# Dressing a Greasy Helix with a Charged Edge: A Minibinder Workshop

How does a small protein hold a surface that is oily in the middle and charged at the rim? That is the problem posed by this site on the fructose-specific phosphotransferase enzyme IIB component from Syntrophaceae. A target helix presents F41, F42, T45, V46, M49 and A50, which want hydrophobic partners. Around them, the loop residues D40, P52, R53 and E54 bring charge and one stiff proline.

The binder is an 83-residue minibinder that meets this surface with two of its helices, helix 2 and helix 3. Nobody has measured binding here: the structures and the outcomes alike come from a structure prediction model.

Target sequence: MNVVLVRVDNRLIHGQILEAWVPFLQAEGIVVADDGVASDFFRETVIRMAVPREIEVIVCSVADLSKNFPGAQSEGPRSIVLFGDAGAALRAHQGGFRFERLNLGNIYSEECVVSCTPSVQLDRKELDDVLSLLRAGVAIDLRRVPTDNPPDLQSILRKVGAGEEKRL

Starting design: DEEAERAERLFEEKLREVTEEVREDESEYARERLEVLRRLEEQYRSEVRGASPEERKRIAKRYYEFLEVFRAFFEREVARLRQ

In the starting model, binder residues F66, F70 and F73 line the oily centre, while E28, E32 and R80 form salt bridges at the rim. Each variant below is built on the current lead and replaces it only if predicted to bind better.

## The oily centre: F42, V46 and M49

What happens with R33K/Y63M? On the binder's helix 2, R33 only grazes target M49; on helix 3, Y63 lies against F42.

Result: the variant is predicted to bind better and becomes the current lead. K33 now rests against M49, and M63 keeps the contact with F42. Methionine is flexible and hydrophobic, which may suit F42, but the two replacements came together and their shares can't be separated.

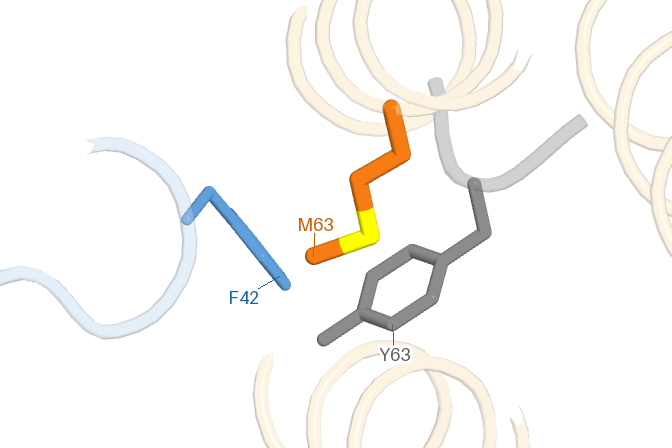
Y63M beside target residue F42, with the old side chain gray, the new one orange and the target blue. Dashes in these pictures mark polar contacts in a single prediction; the text counts only contacts that most of the models share.

What does F73L do? F73, on helix 3, touches V46, M49 and A50 of the target.

Result: the modelled interaction gets much stronger, and L73 is carried forward. Leucine keeps V46 and M49 but gives up A50. Nearby, E77 regains a side-chain hydrogen bond to the backbone of R53, and R80 again meets P52, though R62 loses a salt bridge with D40. Perhaps the smaller side chain lets the neighbouring rim contacts settle.

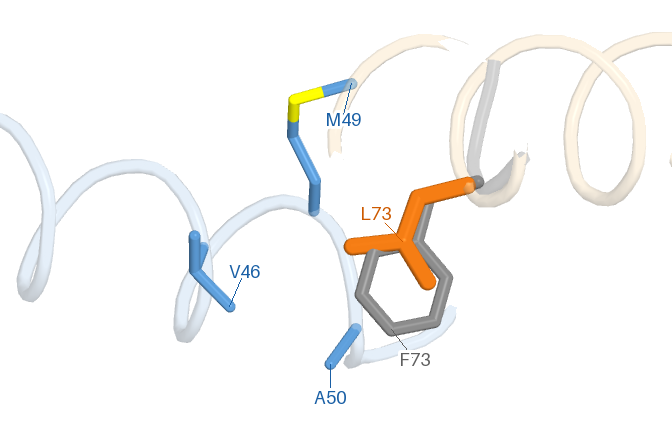
F73L near target residues V46, M49 and A50.

Can Q43Y improve the contact with F42? Q43, on helix 2, already lies against that ring.

Result: yes, this variant is predicted to bind better, and it becomes the current lead. Y43 stays on F42, while L40 regains F41 and R62 regains its salt bridge with D40. An aromatic ring probably suits a phenylalanine better than a polar amide does.

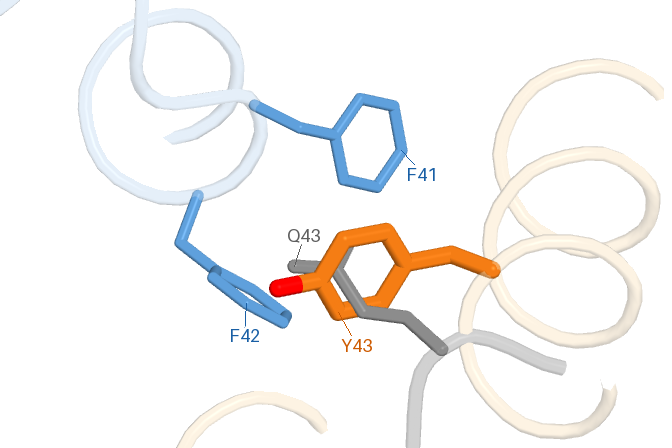
Q43Y near target residues F41 and F42.

## The corner at R53

What if Y29K is made? Y29, on helix 2, lays its ring against target R53.

Result: the variant is predicted to bind much worse, so Y29 stays. The model no longer places residue 29 with confidence. Lysine has no aromatic ring to offer the arginine, which is a likely part of the loss.

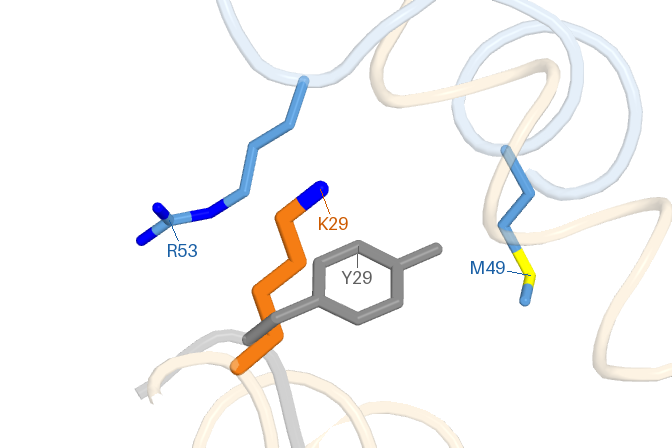
Y29K, laid onto the earlier design's pose, near target residues M49 and R53.

## The side facing F41 and T45

How does V36A fare? V36 sits on helix 2 and makes only light contact with F41 and T45.

Result: the modelled interaction gets much weaker, and the replacement is dropped. A36 still grazes F41, and F70 even gains a contact with T45. So large a drop is not explained by these contacts.

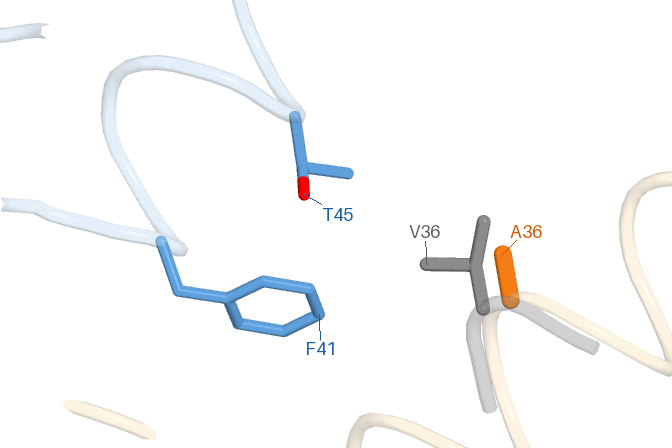
V36A near target residues F41 and T45.

And V36A/L40A together? L40, also on helix 2, rests against both F41 and F42, next to the lightly placed V36.

Result: predicted binding is about the same, so the current lead stands. Both alanines still graze F41, A36 also reaches T45 and A40 also reaches F42. Why the pair is tolerated when V36A alone is not remains unclear from the contacts.

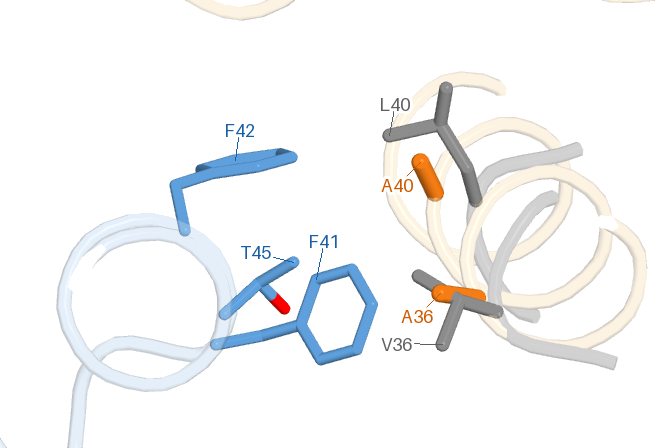
L40A and V36A near target residues F41, F42 and T45.

## The loop at R53 and E54

Does the shape of a hydrophobic side chain matter in L81I? L81, near the end of helix 3, only brushes R53 and E54.

Result: this variant is predicted to bind worse, and L81 is kept. I81 still brushes R53 but no longer E54. The two side chains are equally greasy and differ in branching, so shape may play a part, though such thin contacts explain little.

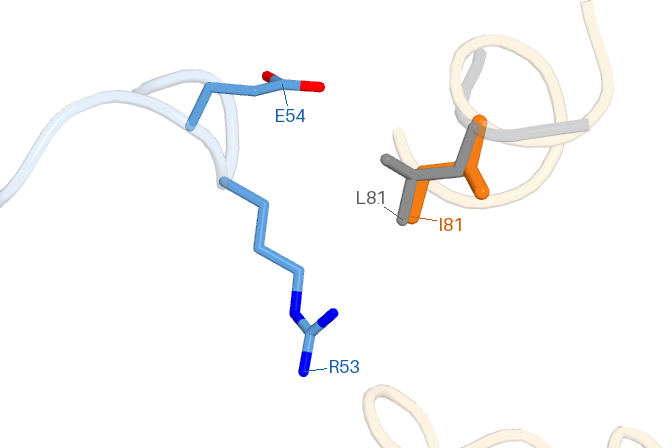
L81I near target residues R53 and E54.

## The two phenylalanines, F41 and F42

Is R39K any different from the original? R39, on helix 2, stretches across F41.

Result: there is hardly any change in predicted binding, and R39 is retained. K39 lies against F41 just as arginine did. Both are long and positively charged, which probably explains why they are interchangeable here.

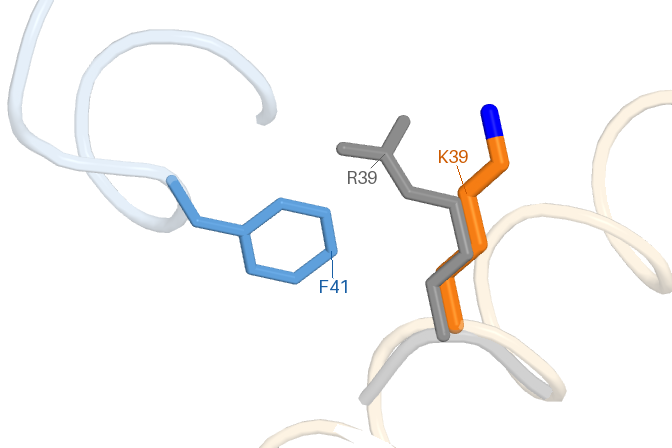
R39K near target residue F41.

What does F66L do to the centre? F66, on helix 3, touches F42, T45 and V46 at once.

Result: the variant is predicted to bind much worse, and F66 stays. L66 reaches F41, F42 and T45 but loses V46. Around it, Y43 and M63 lose F42, and L73 loses V46. Leucine is smaller and has no ring, so it probably fills this central place less well.

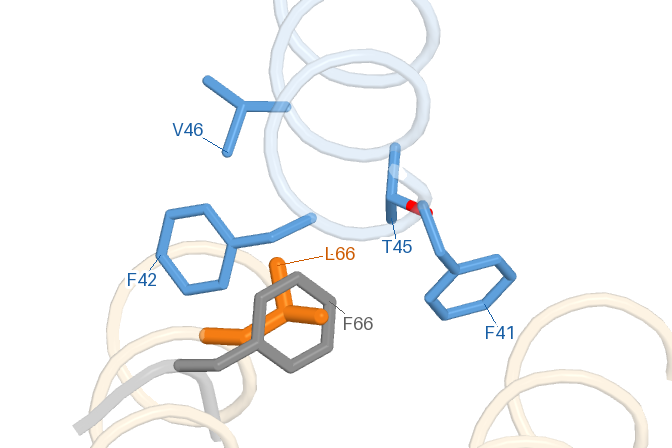
F66L near target residues F41, F42, T45 and V46.

## Around M49 and out to the loop

Could a large aromatic serve in K33W? K33, on helix 2, lies along M49.

Result: the modelled interaction becomes much weaker, so K33 remains. The position of W33 is not predicted confidently. Tryptophan's bulk may simply be too much for this spot.

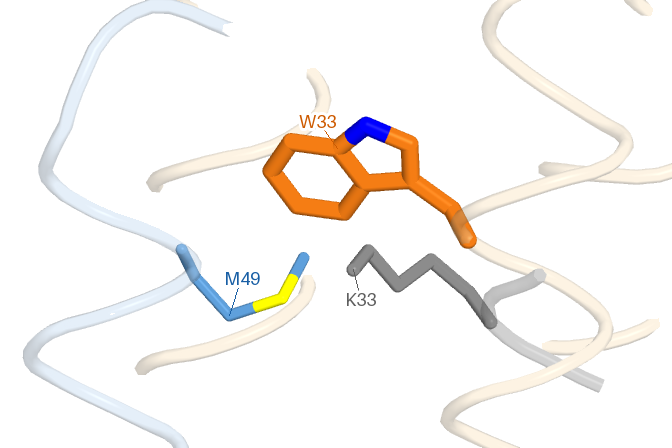
K33W near target residue M49.

What if F70A trims a ring away? F70, on helix 3, rests against M49.

Result: predicted binding is much worse, and F70 is kept. A70 has no confidently modelled position against the target. Alanine is probably too small to cover the methionine.

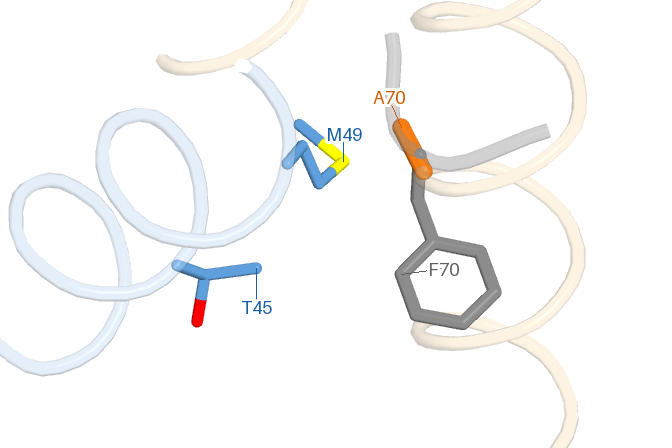
F70A near target residues T45 and M49.

How does L73M/R80K behave? On helix 3, L73 touches V46 and M49, while R80 lies on P52 and forms a salt bridge with E54.

Result: this variant is predicted to bind much worse, and neither replacement is kept. Neither new side chain is placed with confidence. Methionine stays hydrophobic and lysine stays positive, so broad chemical type is evidently not enough, but the pair can't show which change does the damage.

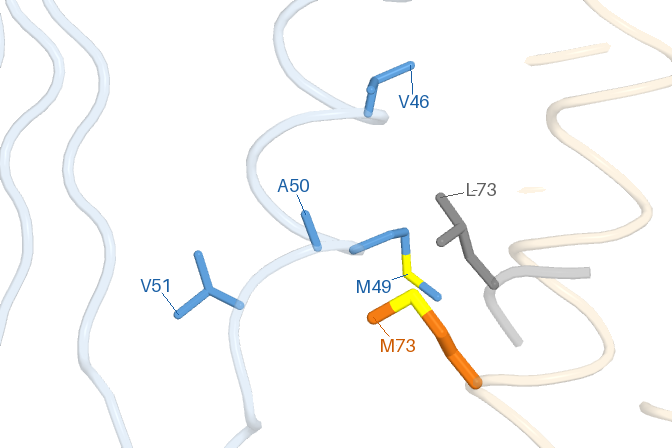
L73M near target residues V46, M49, A50 and V51.

## The outer face and F41

Does R45L matter? R45 is on helix 2 and has no lasting contact with the target.

Result: predicted binding stays about level, and R45 is kept. L45 makes no lasting contact either, which fits a position that lies outside the interface.

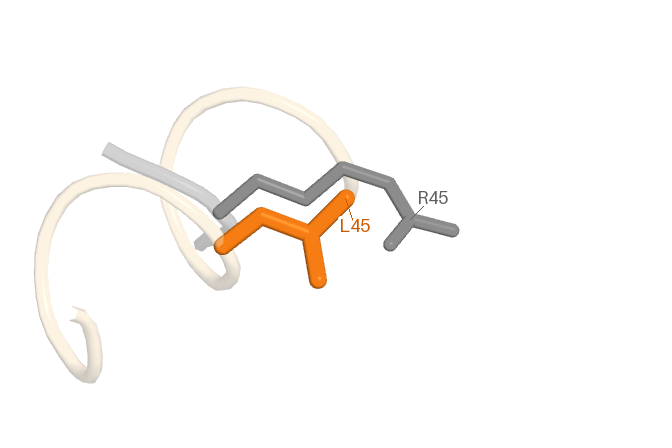
R45L, with no target residue close enough to be drawn.

What of L40A/E75R? L40 rests on F41 and F42, whereas E75, on helix 3, has no lasting target contact.

Result: the prediction hardly moves, and the current lead stays as it is. A40 keeps F41 and gives up F42, and R75 touches nothing steadily. The smaller side chain at 40 seems tolerable in this pairing, though an offsetting effect from E75R can't be excluded.

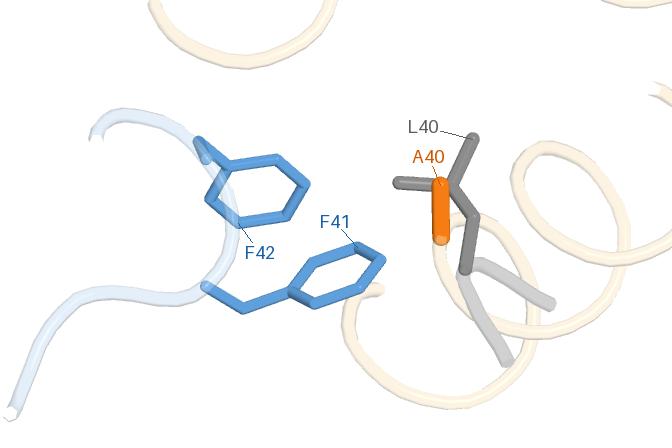
L40A near target residues F41 and F42.

## The charged stretch: R48, R53 and E54

What does K33E bring by reversing a charge? K33 lies along M49, with target R48 close by.

Result: the variant is predicted to bind much worse, and K33 stays. E33 does form a salt bridge with R48, but its contact with M49 is gone. The new charge pair probably doesn't repay that hydrophobic loss.

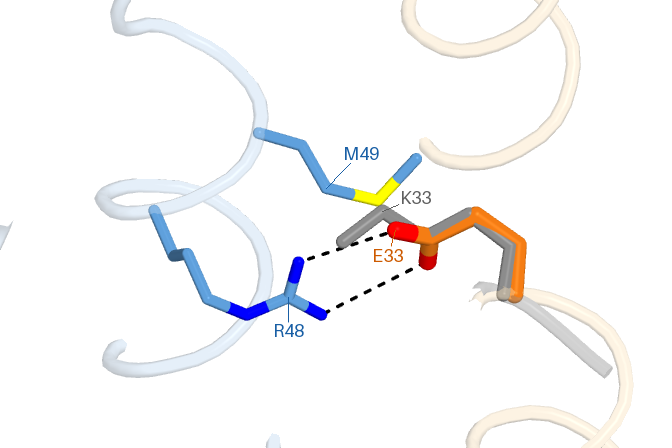
K33E near target residues R48 and M49.

Could Y29D pair with the positive R53? Y29 currently covers that arginine with its ring.

Result: the modelled interaction gets much weaker, and Y29 is retained. D29 has no confident placement, and no salt bridge appears. Opposite charge alone seems a poor substitute for the lost aromatic surface.

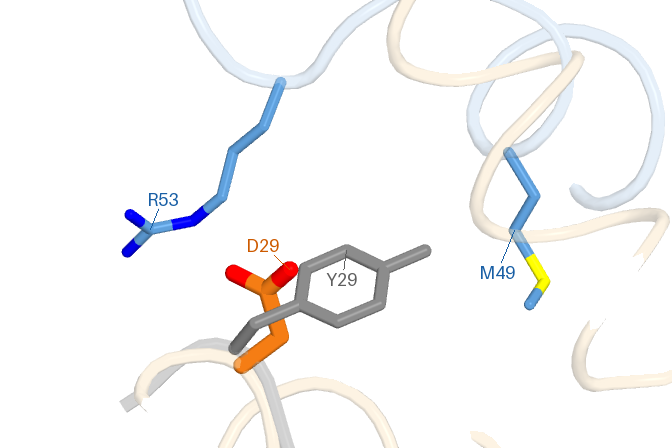
Y29D, laid onto the earlier design's pose, near target residues M49 and R53.

Does R80Q keep enough of the arginine? R80 meets P52 and forms the salt bridge with E54.

Result: no, predicted binding is much worse, and R80 stays. Q80 has no lasting target contact. E77 loses its hydrogen bond to the R53 backbone, and L73 loses V46. Glutamine is uncharged, so it can't replace the salt bridge, a likely contributor.

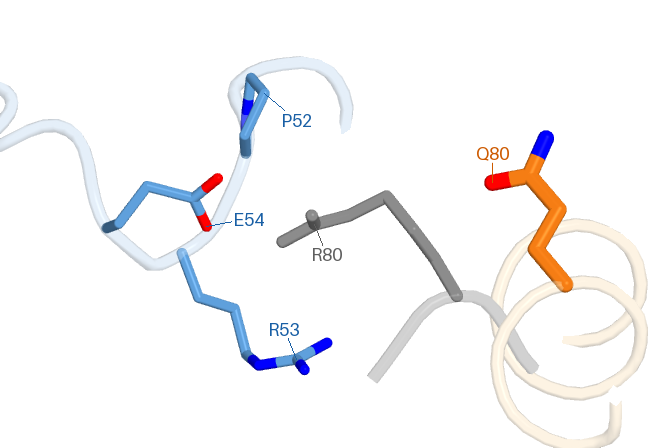
R80Q near target residues P52, R53 and E54.

## The light contact beside F41 and T45

What about V36H? V36 makes the same light contact with F41 and T45 as before.

Result: the variant is predicted to bind much worse, and V36 is kept. H36 still grazes both residues, but F66 and L73 lose V46, and R62 loses its salt bridge with D40. A larger, more polar side chain may disturb its greasy surroundings.

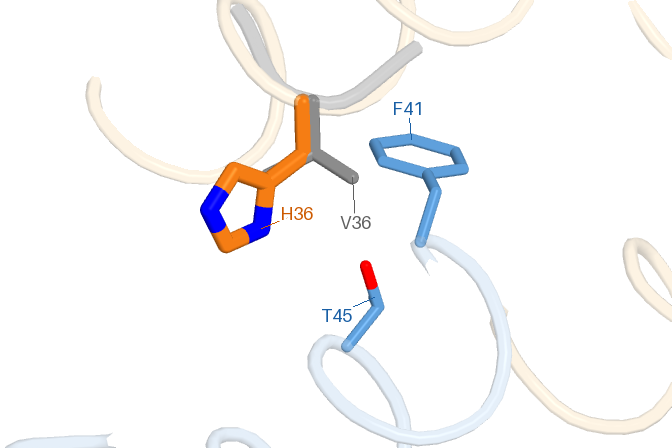
V36H near target residues F41 and T45.

## The design that results

The overall best is the starting design with R33K, Y63M, F73L and Q43Y, predicted to bind far better than the start.

Final design: DEEAERAERLFEEKLREVTEEVREDESEYAREKLEVLRRLEEYYRSEVRGASPEERKRIAKRMYEFLEVFRALFEREVARLRQ

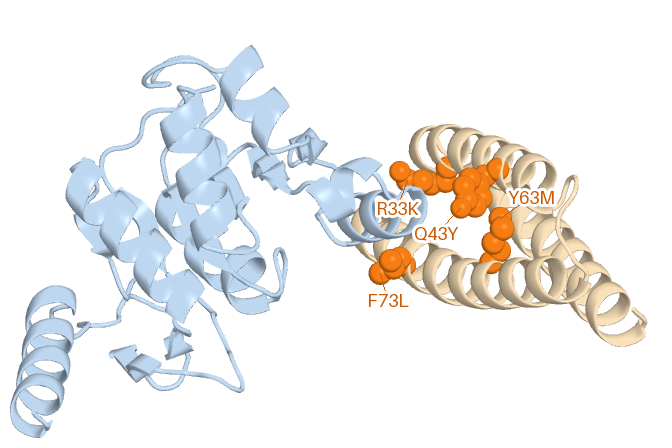
The whole final complex, target pale blue and binder pale orange, with the side chains that differ from the start as orange spheres.

## What this target wants from a binder

The predictions favor a hydrophobic core on helix 3. Position 66 wants phenylalanine over leucine, and position 70 needs more than alanine. Position 73 prefers leucine to phenylalanine, while methionine there was tried only alongside R80K and stays unresolved. M63 and Y43 both serve F42, though M63 arrived together with K33.

At the rim, Y29 should keep its ring over R53, since neither lysine nor aspartate replaces it. R80 should keep its charge near E54; glutamine fails, and lysine was tested only in a pair. K33 suits M49 better than tryptophan or glutamate. E32, E77 and R62 also make polar contacts, but were never varied.

Some positions are more forgiving. R39 accepts lysine, R45 accepts leucine, and L40 may accept alanine, though only in pairs. V36 is best left alone, even if its failures are not fully explained. Above all, avoid trading a well-covered hydrophobic contact for a lone new charge.